# Tuning an antibody against a Variovorax XRE regulator

The target is an XRE-family transcriptional regulator from Variovorax, or possibly one domain of it. The binder is an antibody Fv, with each chain numbered sequentially.

Target: MATLLSPTAHTMRQRFGEWLKTRREDAGVTQLEMSKILGHSYVSMVSQVERGRSLIPPPDLRAWAEAINVKPKEFALQYLYWCHPEASAMLTGVDPFEAEGLEPNPKGAAANPGGHSAAAKKAKKK

Starting design: VH: DVQLQESGPSLVKPSQTLSLTCSVTGDSITSDQWSWIRKFPGNRLEYMGYVNRSGSTNYNPSLKSRISITRDTSKNQYYLDLNSVTTEDTATYYCANYHLDYWGQGTLVTVSA VL: DIVLTQSPATLSVTPGNSVSLSCRASQSVYMDLHWYQQKSHESPRLLIKYIAFLESGIPSRFRGRGRGTRFRLSINSVETEDFGMYFCQQSEQSISTFGGGTKLEIK

Predicted structure:
Amino acid sequence: MATLLSPTAHTMRQRFGEWLKTRREDAGVTQLEMSKILGHSYVSMVSQVERGRSLIPPPDLRAWAEAINVKPKEFALQYLYWCHPEASAMLTGVDPFEAEGLEPNPKGAAANPGGHSAAAKKAKKK
Amino acid sequence: DVQLQESGPSLVKPSQTLSLTCSVTGDSITSDQWSWIRKFPGNRLEYMGYVNRSGSTNYNPSLKSRISITRDTSKNQYYLDLNSVTTEDTATYYCANYHLDYWGQGTLVTVSA
Amino acid sequence: DIVLTQSPATLSVTPGNSVSLSCRASQSVYMDLHWYQQKSHESPRLLIKYIAFLESGIPSRFRGRGRGTRFRLSINSVETEDFGMYFCQQSEQSISTFGGGTKLEIK
Repeated sequence: MATLLSPTAHTMRQRFGEWLKTRREDAGVTQLEMSKILGHSYVSMVSQVERGRSLIPPPDLRAWAEAINVKPKEFALQYLYWCHPEASAMLTGVDPFEAEGLEPNPKGAAANPGGHSAAAKKAKKK
Repeated sequence: DVQLQESGPSLVKPSQTLSLTCSVTGDSITSDQWSWIRKFPGNRLEYMGYVNRSGSTNYNPSLKSRISITRDTSKNQYYLDLNSVTTEDTATYYCANYHLDYWGQGTLVTVSA
Repeated sequence: DIVLTQSPATLSVTPGNSVSLSCRASQSVYMDLHWYQQKSHESPRLLIKYIAFLESGIPSRFRGRGRGTRFRLSINSVETEDFGMYFCQQSEQSISTFGGGTKLEIK
């Protein structure tokens, strides 16, 4: 799930995690309680998703939504927006990368460091 | 088909506590989170707070020293208490679910000496 | 607190014409921006959730768009039943805030 270490993808997953944490706390549910509702295999998973380090397996989305009193459709919209922004853009016509001021081209881990390196060098020198 | 209905006094004197009831039908009060919202003269809406499924509450910071939201699961009702009211608390008060897709009809409460 | 500023405060329109209402947030509310209609002596009615998603039963002449801090509600070919107040609301924070509203009235 996190094999692409793109800064943009990591940022988007962190934003989903922050949203998730807020909704969980709104519902009065601790990470431990949520893990128990979702099953013992999720003890560390709730924390990892909230920190942007993991994605929720798609078959589990409804259960996560219901655990924290978020309507499944609303949960799915947030999940697509942050975690699958290209799919969200295809469905809605709103590009999450543009809306959030982020680079829309997440690089493969090995393939494309050049552009951001040049921009970072300019910013630091100026 | 969730329905919400506010009830309570329409006139409250300054310094008293405004107390309202929301009766919920068509769903169990423990299956959702429940809010209070008010609309002032001049059409400004203010989200006051909510009670979640565990019975815990979150309040608008502007009201936190004066507001209490509670529920009675056996009656399928939840309540608003707003302490130490002034004429600035005159508003139409609505109950609504947390997602704001179900609203009560609203009840006008006037705070006047 | 996130402040939502709606403009204009009042919008006069002849039925059949189209209008656009603005909502501006003091900081990004991401996709957590919703629109409500309130007619005289009625409760608020949810029109649109998450910027652009029409609620069931809402006519397709209503359209939401926007991103980040700038959002718009459009009504194509305003009908007489559309007159009333329109509010935006953000749910990004645990305690929501509403815009000050736009009154849509007959010209």

The site is largely helical. VH meets the target around D26, N69 and K71, while VL covers the stretch from E74 to W82 and reaches R23, D26 and E100. No binder here has been made or tested; all structures and binding effects are predictions.

## VH S31N

Problem: Is the mutant with S to N at VH position 31 a better binder than the running best, our starting design?

Solution: No, they are predicted to be on par. Both side chains only graze target N69, so this position seems peripheral. The start stays.

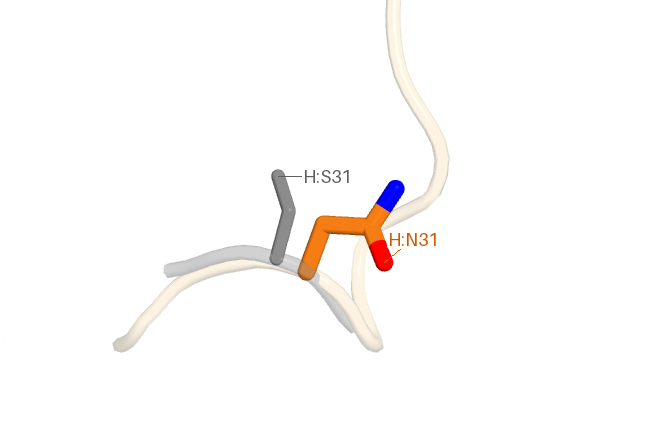
VH S31N, with no target residue near enough to draw; close-ups show old side chains in gray, new ones in orange and target residues in blue. The close-ups each come from a single predicted structure, whose polar contacts are dashed; the text goes by what most predictions agree on, which may be fewer bonds.

## VH D32N and VL Y30G

Problem: Say whether D to N at VH position 32, with Y to G at VL position 30, raises binding.

Solution: It doesn't; predicted binding is flat. VH N32 loses the hydrogen bond to target N69, and glycine gives up the ring's packing against R15, W82 and E100. A new hydrogen bond from VL S28 to E100 may help compensate. Neither mutation is kept.

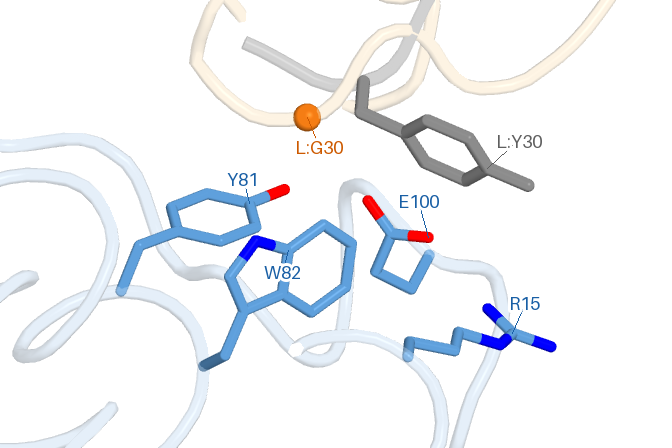
VL Y30G with target R15, Y81, W82 and E100.

## VL Y50V and S94L

Problem: Are Y to V at VL position 50 and S to L at VL position 94 likely to strengthen binding?

Solution: No, they are predicted to weaken it greatly. VL Y50 normally lies against target E74 and L77 and hydrogen-bonds to E74, while VL S94 hydrogen-bonds to D26. Neither replacement has a hydroxyl, but the mutant cannot be placed reliably, so the cause is uncertain.

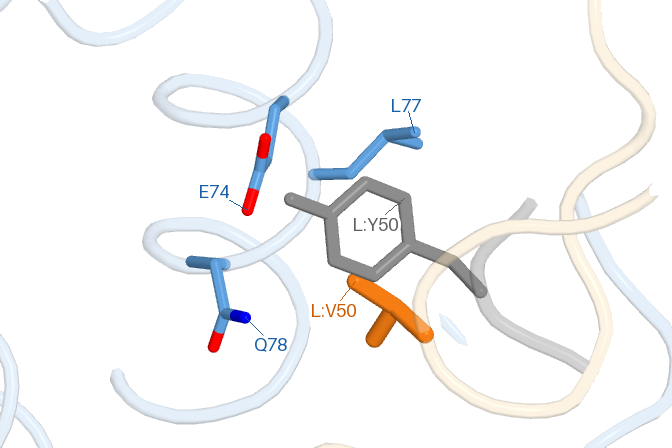
VL Y50V with target E74, L77 and Q78.

## VL Y30D and S94P

Problem: Comment on whether Y to D at VL position 30, with S to P at VL position 94, favours binding.

Solution: The pair strongly disfavours predicted binding, and no dependable complex emerges. Aspartate would put a negative charge near target E100, and proline cannot donate serine's hydrogen bond to D26. Either could be responsible.

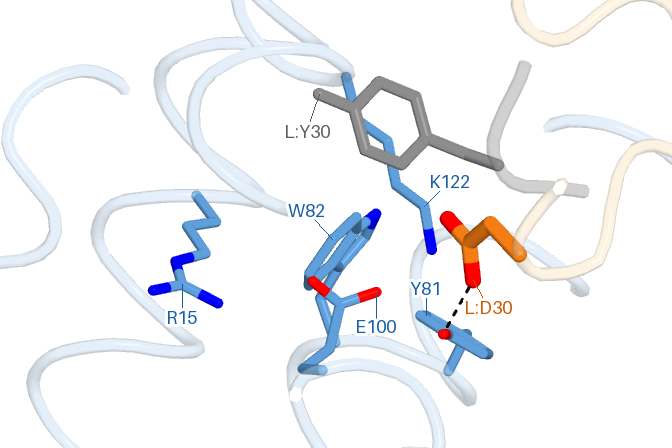
VL Y30D with target R15, Y81, W82, E100 and K122.

## VH R53N and D101M

Problem: Do R to N at VH position 53 and D to M at VH position 101 make a better binder?

Solution: No, a far poorer one is predicted, with no trustworthy binding mode. In the running best, VH R53 hydrogen-bonds to the backbone of target E66 and A67, and VH D101 forms a salt bridge with K71. Asparagine is shorter and methionine uncharged, so both anchors are plausibly lost.

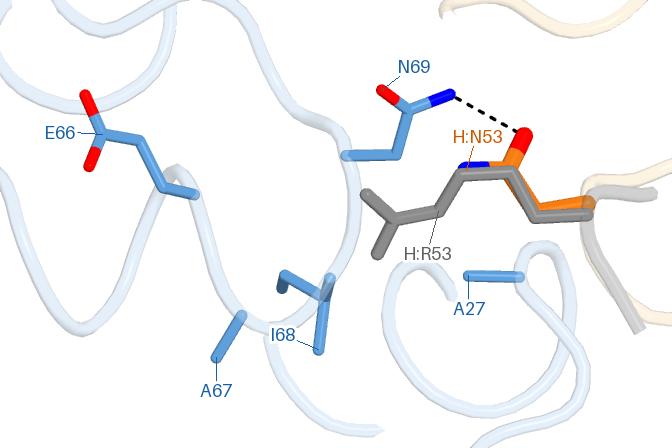
VH R53N with target A27, E66, A67, I68 and N69.

## VL K49N and Y50L

Problem: Say whether K to N at VL position 49, with Y to L at VL position 50, raises binding.

Solution: It doesn't; modelled binding holds level. The lysine's salt bridge and the tyrosine's hydrogen bond to target E74 both go, yet leucine still rests on E74 and L77. Packing may matter more here than polar bonds. The start remains the running best.

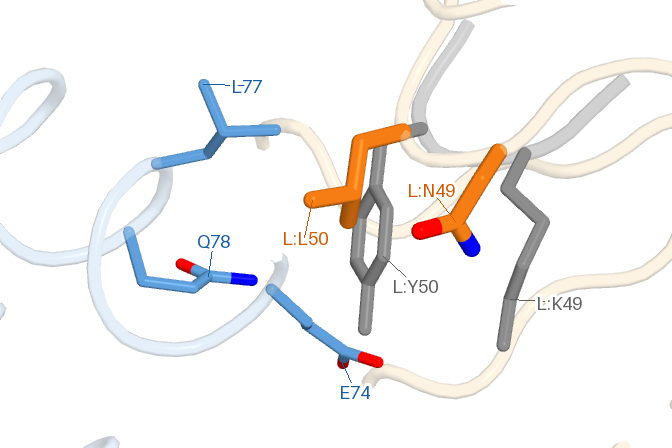
VL K49N and Y50L with target E74, L77 and Q78.

## VL M31I

Problem: Is M to I at VL position 31 likely to strengthen binding?

Solution: Yes, the prediction improves. Methionine sits against target L77, Q78 and Y81, and isoleucine against just Q78 and Y81, so the contacts don't explain the gain. A stiffer, branched side chain may cost less to hold in place. This mutant becomes the running best.

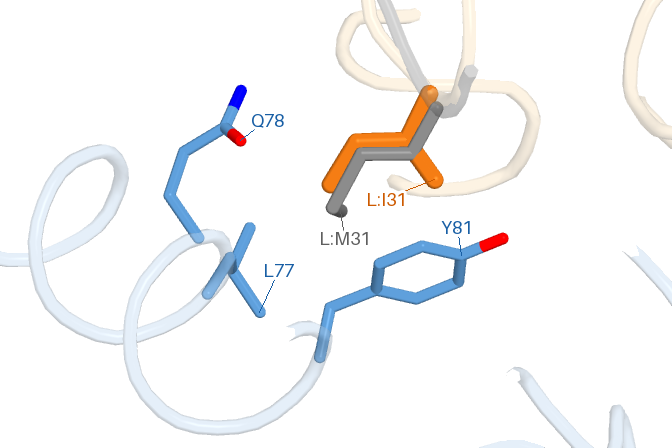
VL M31I with target L77, Q78 and Y81.

## VH S54K and VL E92L

Problem: Comment on whether S to K at VH position 54, with E to L at VL position 92, favours binding.

Solution: The pair favours predicted binding. Serine only skims target A27 and G28, whereas lysine lies along G28, hydrogen-bonds to its backbone and reaches E33 for a salt bridge. VL position 92 keeps its backbone hydrogen bond to R23. The credit cannot be divided, and both mutations carry forward.

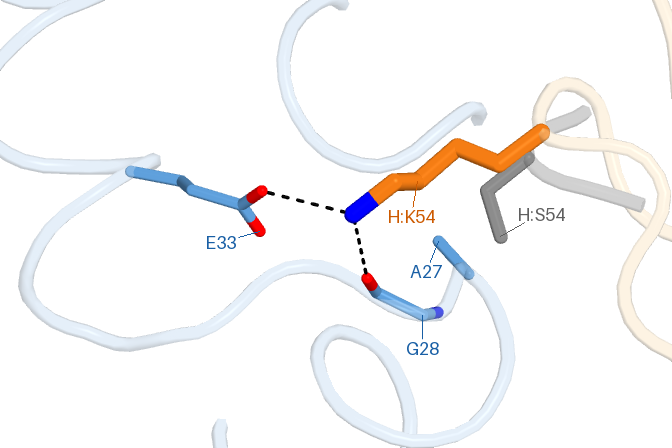
VH S54K with target A27, G28 and E33.

## VH Y98P and VL S94M

Problem: Is the mutant with Y to P at VH position 98 and S to M at VL position 94 a better binder?

Solution: No, it is predicted to be much poorer. Both original hydroxyls hydrogen-bond to target D26. Proline makes no lasting contact and methionine merely leans on D26, probably leaving its charge poorly satisfied.

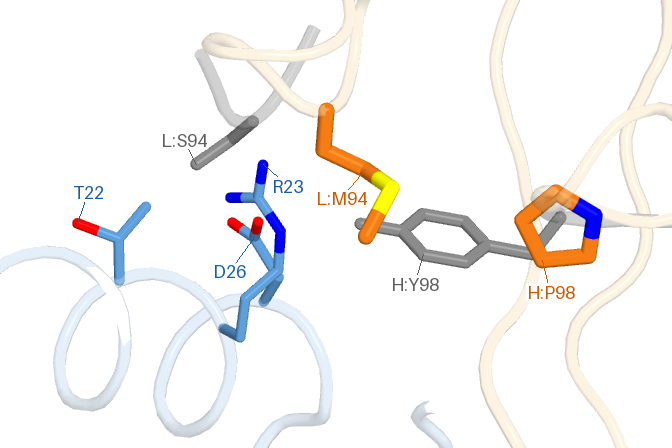
VH Y98P and VL S94M with target T22, R23 and D26.

## VL F53T

Problem: Say whether F to T at VL position 53 raises binding.

Solution: It doesn't; computed binding hardly moves. Phenylalanine covers target L77 and T92, while threonine only brushes K73 and L77. Elsewhere, VH Q33 gains packing against A27 and VH Y98 against D26, perhaps offsetting the loss. Phenylalanine stays.

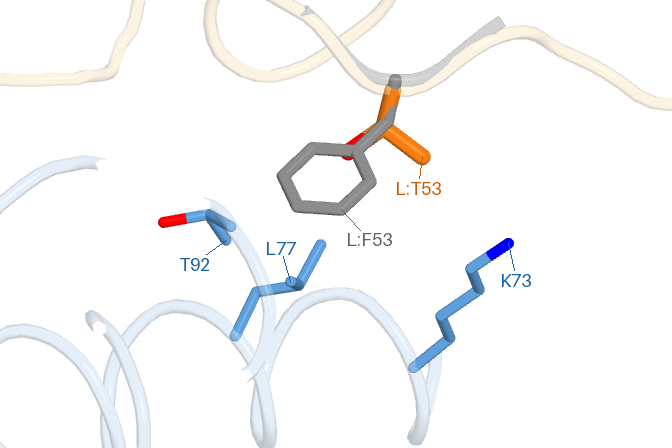
VL F53T with target K73, L77 and T92.

## VH Y98F and VL S94L

Problem: Are Y to F at VH position 98 and S to L at VL position 94 likely to strengthen binding?

Solution: No, they are expected to weaken it sharply. Phenylalanine lacks tyrosine's hydroxyl and holds no stable contact, while leucine sits against target T22 and D26 without hydrogen bonding. VH Y50 also loses its bond to the D26 backbone. Again, the likely cost is crowding an acid with nonpolar groups while removing its partners.

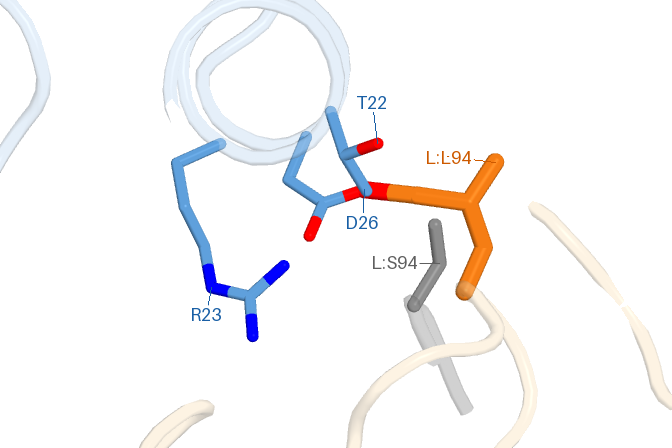
VL S94L with target T22, R23 and D26.

## VH Y50T and VL Y30H

Problem: Comment on whether Y to T at VH position 50, with Y to H at VL position 30, favours binding.

Solution: Together they favour predicted binding. Threonine gives up tyrosine's contacts with target D26. Histidine leaves R15 but stays against W82, and it packs with and hydrogen-bonds to E100. VH Q33 and Y98 also gain hydrogen bonds to N69 and R23, respectively. These gains may outweigh the losses, though neither mutation is tested alone. This is the new running best.

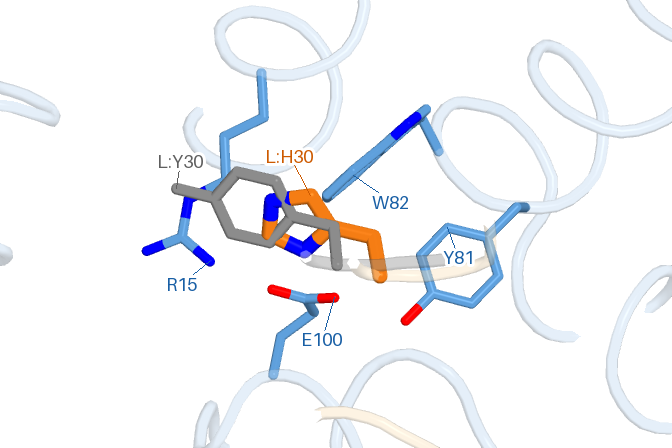
VL Y30H with target R15, Y81, W82 and E100.

## VH Y98K and VL Q93L

Problem: Do Y to K at VH position 98 and Q to L at VL position 93 make a better binder?

Solution: No, the prediction is about even. Lysine trades tyrosine's hydrogen bonds to target R23 and D26 for a salt bridge with D26, so the acid keeps a polar partner. VL position 93 scarcely reaches R23 either way. Neither mutation is adopted.

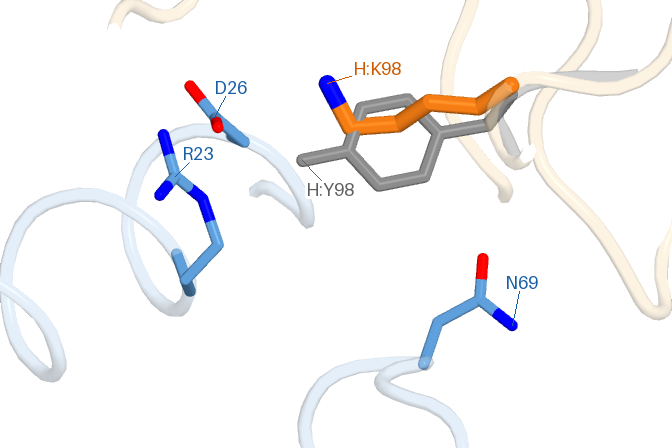
VH Y98K with target R23, D26 and N69.

## VH K54T and VL L92H

Problem: Say whether K to T at VH position 54, with L to H at VL position 92, raises binding.

Solution: It doesn't; predicted binding is essentially unchanged. Threonine still lies against target G28 but loses the backbone hydrogen bond and the E33 salt bridge, suggesting those are dispensable here. Histidine keeps the binder's backbone bond to R23. The running best stands.

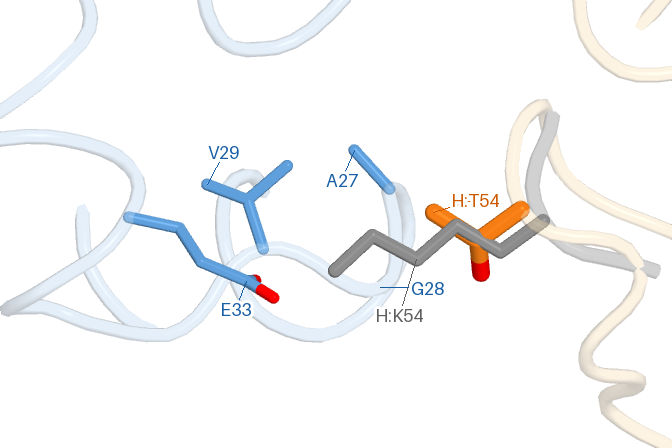
VH K54T with target A27, G28, V29 and E33.

## What this target wants

The best design carries VH Y50T and S54K with VL Y30H, M31I and E92L. It is predicted to bind far better than the start, with a confidently modelled interface.

Final design: VH: DVQLQESGPSLVKPSQTLSLTCSVTGDSITSDQWSWIRKFPGNRLEYMGTVNRKGSTNYNPSLKSRISITRDTSKNQYYLDLNSVTTEDTATYYCANYHLDYWGQGTLVTVSA VL: DIVLTQSPATLSVTPGNSVSLSCRASQSVHIDLHWYQQKSHESPRLLIKYIAFLESGIPSRFRGRGRGTRFRLSINSVETEDFGMYFCQQSLQSISTFGGGTKLEIK

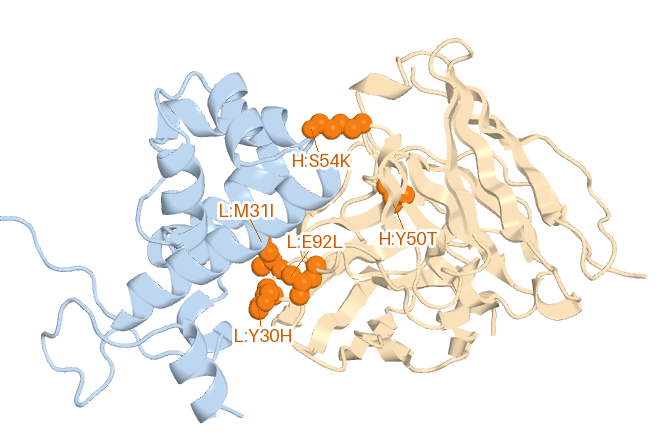
The final complex, with the target in pale blue, the binder in pale orange and changed side chains as orange spheres.

The predictions favour polar partners for target D26: serine at VL 94, and tyrosine or lysine at VH 98. Every mutant with a nonpolar residue at VL 94 fares far worse, although each carries a second mutation. They also favour keeping VH R53 by the target's A67 backbone and VH D101 opposite K71, as replacing both is costly.

Along target E74 to Y81, the models favour hydrophobic packing from isoleucine at VL 31 and tyrosine or leucine at VL 50. Histidine at VL 30 suits W82 and E100, and lysine or threonine at VH 54 suits G28. VH 31 and VL 53, 92 and 93 appear more forgiving.

Above all, the predictions argue against stripping D26 of its polar partners, and suggest caution with an acid near E100.